# Substitutions in a minibinder against a UBC core domain-containing protein

The target is a UBC core domain-containing protein from Eumetazoa.

Target sequence: MSGIALSRLSQERKAWRKDHPFGFVAVPTKNPDGTMNLMNWECAIPGKKGTLWEGGLYKLRMLFKDDYPSSPPKCKFEPPIFHPNVYPSGTVCLSILEEDKDWRPRLPHTRISIIVQIKQLIYKPNDNANRMDYEKRVRAQAKKFAPT

Starting binder: MSKKKLSEEGVERARTTIRAMIKLAKERGNAEFMLDILGQISRVKELSDEDKKKYKKKVKKLLKEQ

Here is the predicted structure of the unmutated complex.
Amino acid sequence: MSGIALSRLSQERKAWRKDHPFGFVAVPTKNPDGTMNLMNWECAIPGKKGTLWEGGLYKLRMLFKDDYPSSPPKCKFEPPIFHPNVYPSGTVCLSILEEDKDWRPRLPHTRISIIVQIKQLIYKPNDNANRMDYEKRVRAQAKKFAPT
Amino acid sequence: MSKKKLSEEGVERARTTIRAMIKLAKERGNAEFMLDILGQISRVKELSDEDKKKYKKKVKKLLKEQ
Repeated sequence: MSGIALSRLSQERKAWRKDHPFGFVAVPTKNPDGTMNLMNWECAIPGKKGTLWEGGLYKLRMLFKDDYPSSPPKCKFEPPIFHPNVYPSGTVCLSILEEDKDWRPRLPHTRISIIVQIKQLIYKPNDNANRMDYEKRVRAQAKKFAPT
Repeated sequence: MSKKKLSEEGVERARTTIRAMIKLAKERGNAEFMLDILGQISRVKELSDEDKKKYKKKVKKLLKEQ
């Protein structure tokens, strides 16, 4: 039971509801008794302009621990998406979501807005990384079947 | 001419995003989400007032069904 985590997430919900980027969704889930569950959020990220993702909403869940904001949320795409920074389970693997790497517990106001940073990190490097990875695989395949 | 073409793409992207949000809101049946979508539609600079009214009407219909 953590009053600090609940207090912070309540404030972050208030800030998010007041102002957030177009196309993003972040809403707490409900407990079985109908009360709000601030530790479990249903989120959606709009697809990036100029990519195959454009036009869709990619659903993810944010799960917070009782020691939030000391620990980052676990972010999981549901259903999973194919991406180098997303495990087959849907769990996002980025250094900003790792307590001992780039997680910054003292970022002001809008820890829910981390889904904006996730979009920027996943889609921007994804398009380049996915393209390069695809091209690398195609070149390797062509090499295998070329005459010597 | 490039600016006009980009503006039309911006409008269609906004419409596509709004339709996707409405679809998700219908699937979830979440009133807080539907109210948020109304606010997002109101703030979309790319859309005409007629487009905004049209999409808001769709969301308000979903809210009544809650």

All structures and binding outcomes here are computed predictions, and none was measured in an assay.

1. The first candidate carried Lys57→Ala in the binder's third helix, where the lysine made no lasting contact with the target. The change left an equally good predicted binder, so the starting design remained the incumbent. Alanine made no contact either, as expected away from the interface.

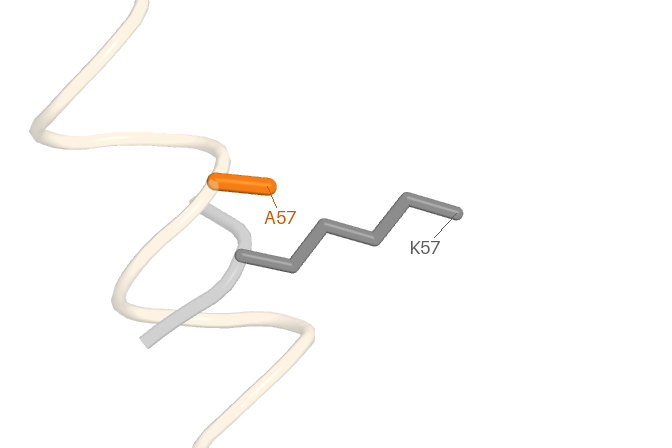
Lys57→Ala, with no target residue near enough to draw; close-ups show old side chains in gray, new ones in orange and target residues in blue. Dashes in these pictures mark polar contacts in a single prediction; only those that persist from model to model count as bonds in the text.

2. The binder was altered by Met21→Phe in its first helix, where methionine lay against target Gly23 and Leu57. Its predicted grip was greatly loosened, and no reliable bound arrangement emerged. A rigid ring may not fit where a flexible chain did.

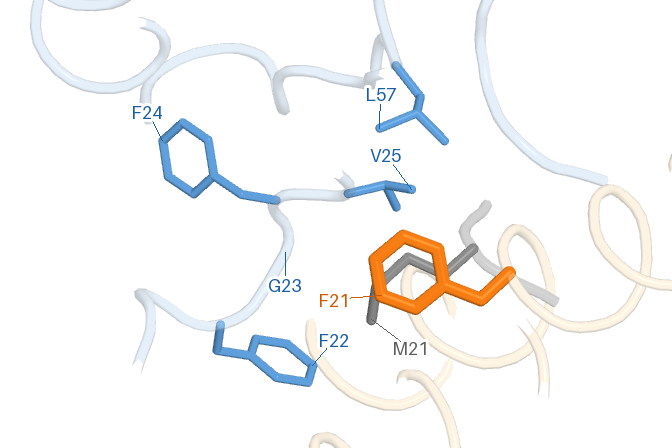
Met21→Phe with target Phe22, Gly23, Phe24, Val25 and Leu57.

3. Ala14→Trp came with Arg43→Asn. The alanine, in the first helix, touched target Phe22, and the arginine, in the second, grazed target His20. Together they were a downgrade to predicted binding. Tryptophan still met Phe22, while asparagine held no contact. Either added bulk or lost charge could have been responsible.

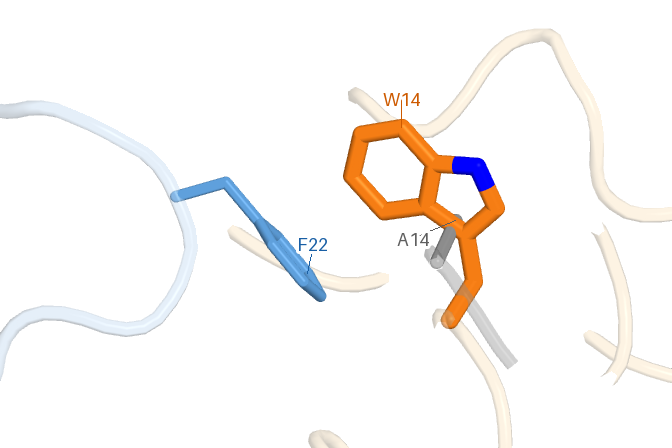
Ala14→Trp with target Phe22.

4. Asn30→Ala changed a binder loop residue that brushed target Val27. With it in place, the candidate roughly matched the incumbent in predicted binding and was not kept. Alanine lost that faint contact, which had probably contributed little.

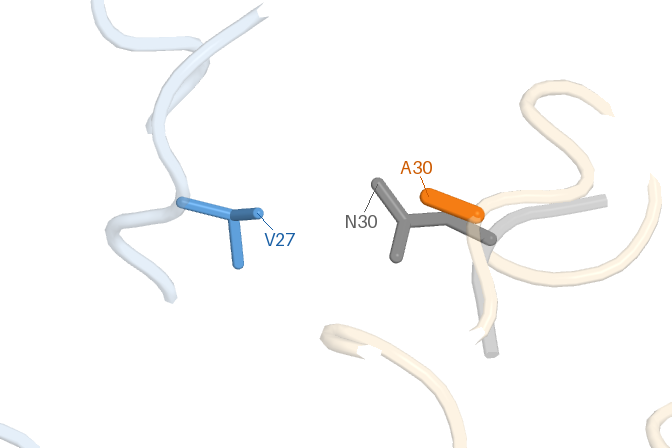
Asn30→Ala with target Val27.

5. Glu27→Asp shortened a first-helix side chain that only just reached target Lys59. It was expected to leave binding about as it was, and the incumbent stayed. Aspartate had no stable partner, suggesting that this charge pairing was dispensable.

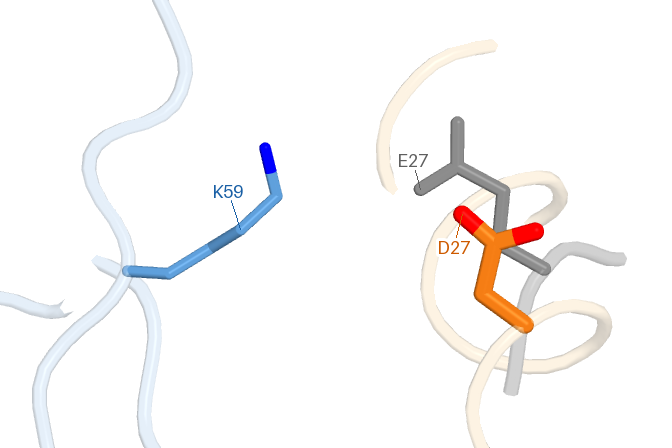
Glu27→Asp with target Lys59.

6. Leu35→Glu and Arg43→Lys both lay in the second helix, where leucine had no regular target contact and arginine skimmed target His20. The pair was expected to strengthen the complex, and this candidate became the incumbent. Glu35 lightly touched target Arg17, and Lys43 lightly touched target Lys18. An acid near arginine is plausibly favorable, but such faint contacts explain little, and neither substitution was tested alone.

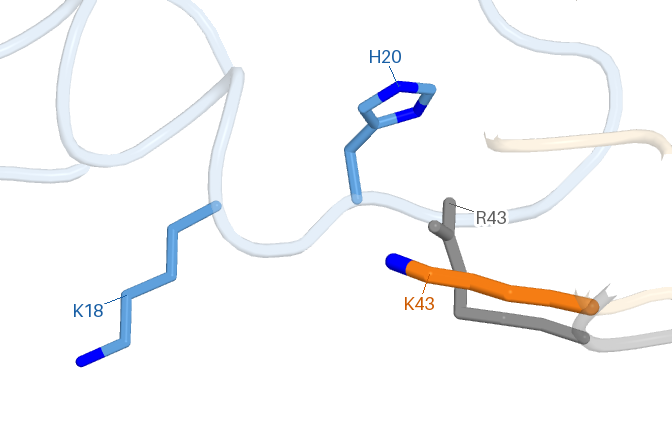
Arg43→Lys with target Lys18 and His20.

7. Ile18→Ala and Gln40→Ser trimmed a residue on each of the first two helices. Both had rested on target Phe22, and the glutamine also met target His20 and hydrogen-bonded to the backbone of Gly23 and Phe24. The pair left a far weaker predicted binder, with no dependable placement on the target. Lost nonpolar cover, lost hydrogen bonds or both could account for this.

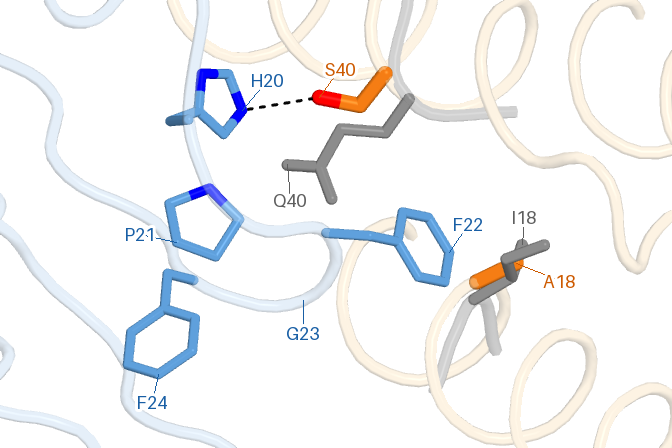
Gln40→Ser and Ile18→Ala with target His20, Pro21, Phe22, Gly23 and Phe24.

8. The binder was next altered by Arg28→Glu and Asp36→Leu. The first-helix arginine formed a salt bridge with target Glu42 but sat near the like-charged target Lys59; the second-helix aspartate hydrogen-bonded to target His20. The predicted grip loosened. Glu28 bridged to Lys59 but now faced Glu42, exchanging one repulsion for another. Leu36 lay against target Arg17 and Val27, and its side chain could not supply the old hydrogen bond. Either change might have caused the decline.

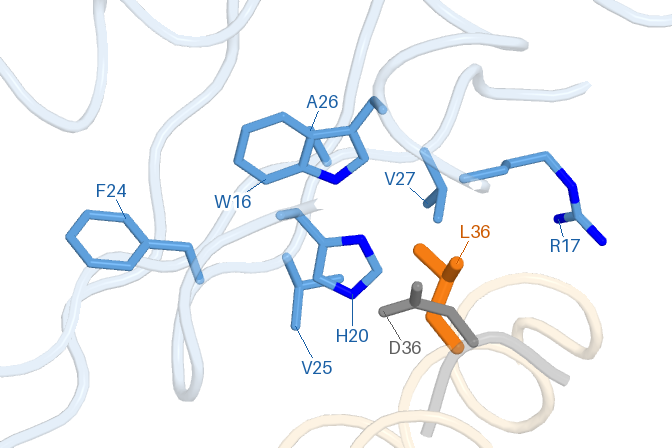
Asp36→Leu with target Trp16, Arg17, His20 and Val27.

9. Arg28→Leu replaced the same arginine, between target Glu42 and Lys59, on its own. It was an upgrade to predicted binding and gave the new incumbent. Leucine nestled against both residues, and binder Met21 picked up contact with target Leu57. Beside two opposite charges, a neutral side chain can probably pack on their hydrocarbon stems while repelling neither.

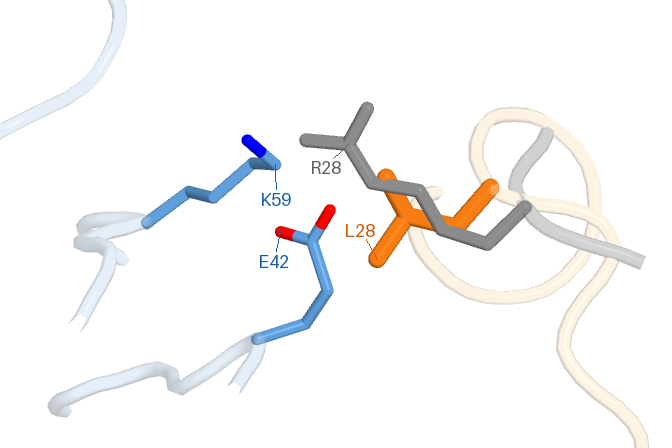
Arg28→Leu with target Glu42 and Lys59.

10. Ala20→Met was paired with Gln40→Lys. The first-helix alanine touched target Leu57 and Pro147, while the glutamine bonded to the backbone of target Gly23 and Phe24. With both in place, the candidate fell far below the incumbent in predicted binding, and its position on the target became uncertain. Methionine may have crowded the site, or lysine, which cannot accept hydrogen bonds, may have been a poor stand-in for the amide.

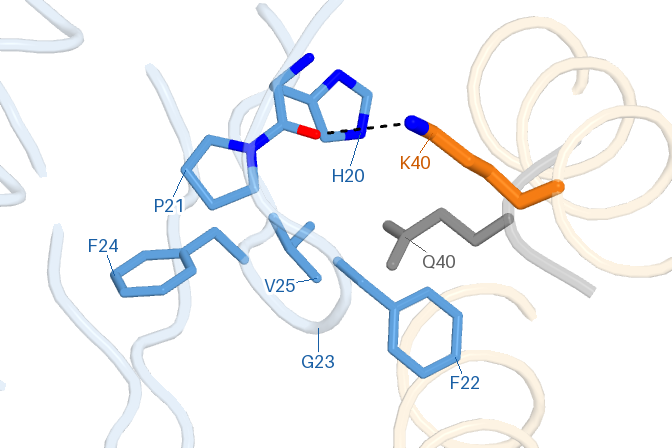
Gln40→Lys with target His20, Phe22, Gly23 and Phe24.

11. Asn30→Trp returned to the binder's loop, where asparagine now hydrogen-bonded to the backbone of target Pro28. It was expected to weaken binding greatly. Tryptophan leaned on target Thr29 and Lys30, while binder Leu28 and Glu32 lost contact with target Glu42 and Pro28, respectively. Since alanine had been tolerated earlier, bulk displacing the neighbors seems a likelier cause than the missing hydrogen bond.

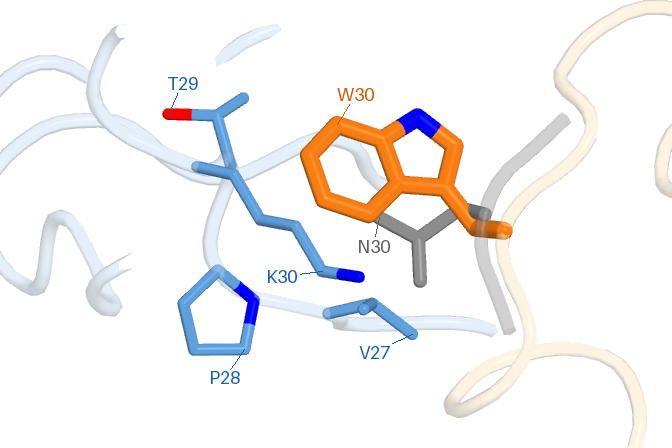
Asn30→Trp with target Val27, Pro28, Thr29 and Lys30.

12. Leu28→Ile came with Phe33→Tyr. The leucine touched target Glu42 and Lys59, and the second-helix phenylalanine covered target Val25 and Val27. The combination was expected to weaken the complex. Both new residues kept the same partners, so the contacts offer no explanation. Isoleucine's branching near the helix backbone or tyrosine's hydroxyl near the valines may have been costly.

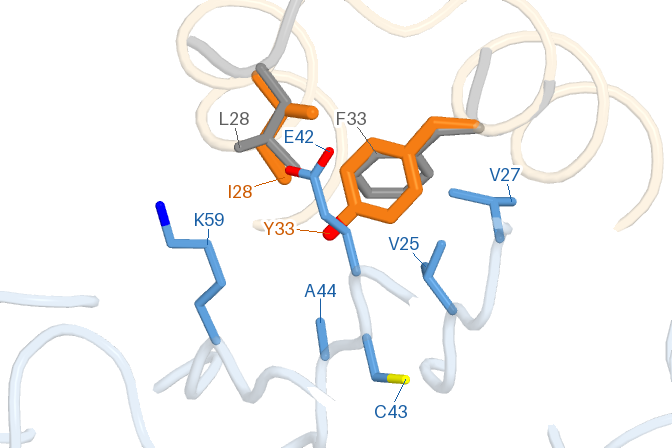
Phe33→Tyr and Leu28→Ile with target Val25, Val27, Glu42 and Lys59.

13. Phe33→Leu alone replaced the ring over target Val25 and Val27. It left a stronger predicted binder, which became the incumbent. Leucine kept both contacts, while binder Leu24 gained target Val25 and binder Asn30 gained target Val27. The smaller side chain probably let its neighbors settle against the strand, outweighing the loss of Asn30's hydrogen bond and of Met21's contact with target Leu57.

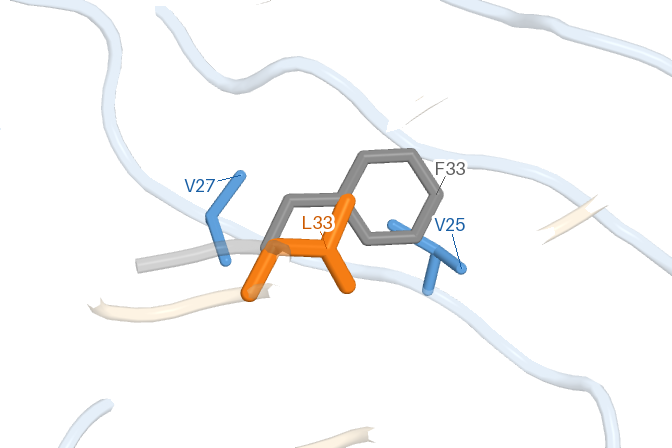
Phe33→Leu with target Val25 and Val27.

14. The binder was altered by Glu27→Gln, removing a charge at the fringe of target Lys59. Its predicted grip stayed about the same, and the incumbent was retained. Glutamine touched the lysine just as lightly, again suggesting that this position mattered little.

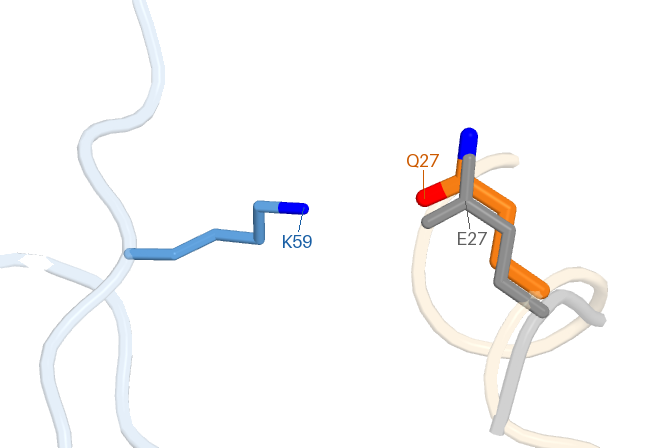
Glu27→Gln with target Lys59.

15. Ile37→Val and Val44→Ala shrank a second-helix residue with no persistent target contact and a loop residue resting on target Phe22. The pair was roughly neutral for predicted binding and was not carried forward. Val37 stayed out of contact and Ala44 still reached Phe22, so a methyl group apparently sufficed there.

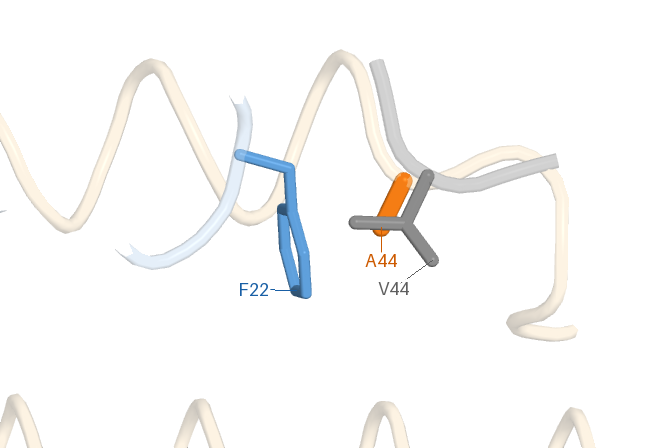
Val44→Ala with target Phe22.

16. Asp36→Tyr replaced the aspartate that lay against target His20 and hydrogen-bonded to it. With tyrosine in place, the candidate was predicted to bind far less well than the incumbent. The new residue touched target Trp16, His20, Phe24 and Val25, hydrogen-bonding to the first two and to the Phe24 backbone. However, binder Leu24 and Asn30 lost their contacts with the target's valines. The ring may have wedged the surfaces apart, so that local gains came at the expense of the wider fit.

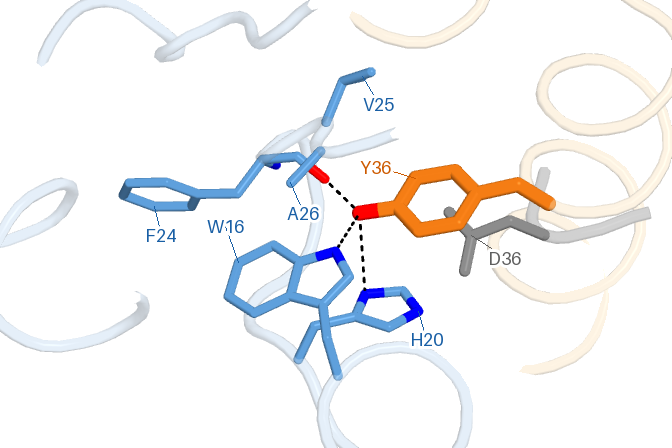
Asp36→Tyr with target Trp16, His20, Phe24 and Val25.

17. Ile18→Arg changed a first-helix residue packed against target Phe22. It was expected to weaken binding sharply, and no convincing complex was modelled. A long, charged side chain probably could not reproduce isoleucine's compact nonpolar contact with the ring.

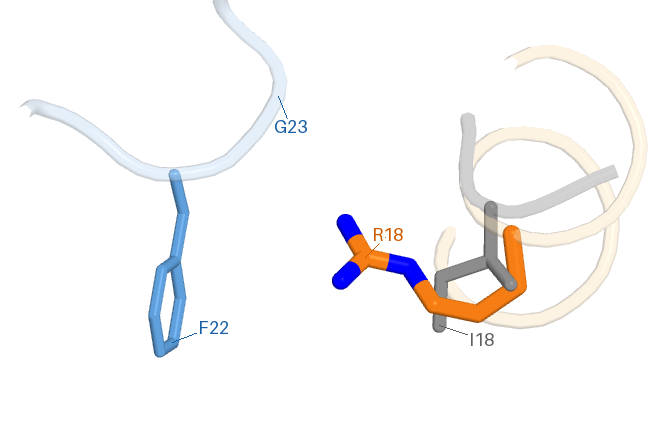
Ile18→Arg with target Phe22 and Gly23.

The best design overall was candidate 13, which carried Arg28→Leu, Phe33→Leu, Leu35→Glu and Arg43→Lys. It was predicted to bind far better than the starting design, with a confidently modelled interface in which binder Lys43 formed a salt bridge with target Asp19.

Final binder: MSKKKLSEEGVERARTTIRAMIKLAKELGNAELMEDILGQISKVKELSDEDKKKYKKKVKKLLKEQ

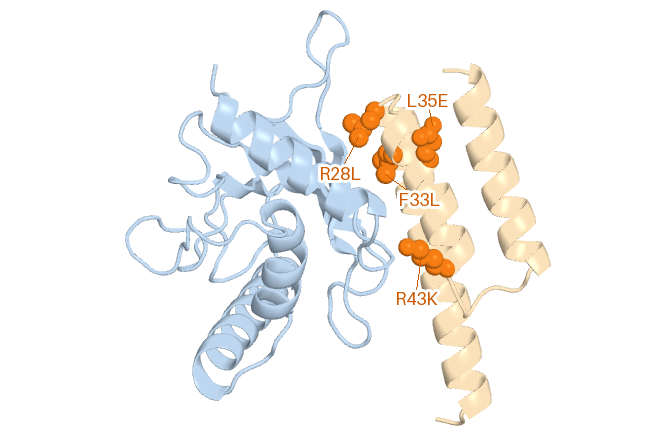
The whole final complex, with the target in pale blue, the binder in pale orange and side chains that differ from the start as orange spheres.

For this target, the predictions favored close nonpolar packing by modestly sized side chains. Target Phe22 was surrounded by binder Ala14, Thr17, Ile18, Gln40 and Val44, with isoleucine strongly preferred to arginine at position 18. Target Gly23, Val25 and Val27 were best served by flexible Met21 and aliphatic Leu24 and Leu33. Beside target Glu42 and Lys59, neutral leucine was favored at binder position 28.

The predictions also favored keeping binder Asp36 at target His20 and Gln40 on the target backbone, although Gln40 was only ever changed alongside another residue. Binder Arg13 and Glu32 formed salt bridges with target Glu54 and Arg13, respectively, but were never varied. Binder positions 27, 37, 44 and 57 tolerated the changes tried. The substitutions to avoid were large aromatic residues at binder positions 21, 30 and 36 and arginine at 18, each of which sharply reduced predicted binding on its own.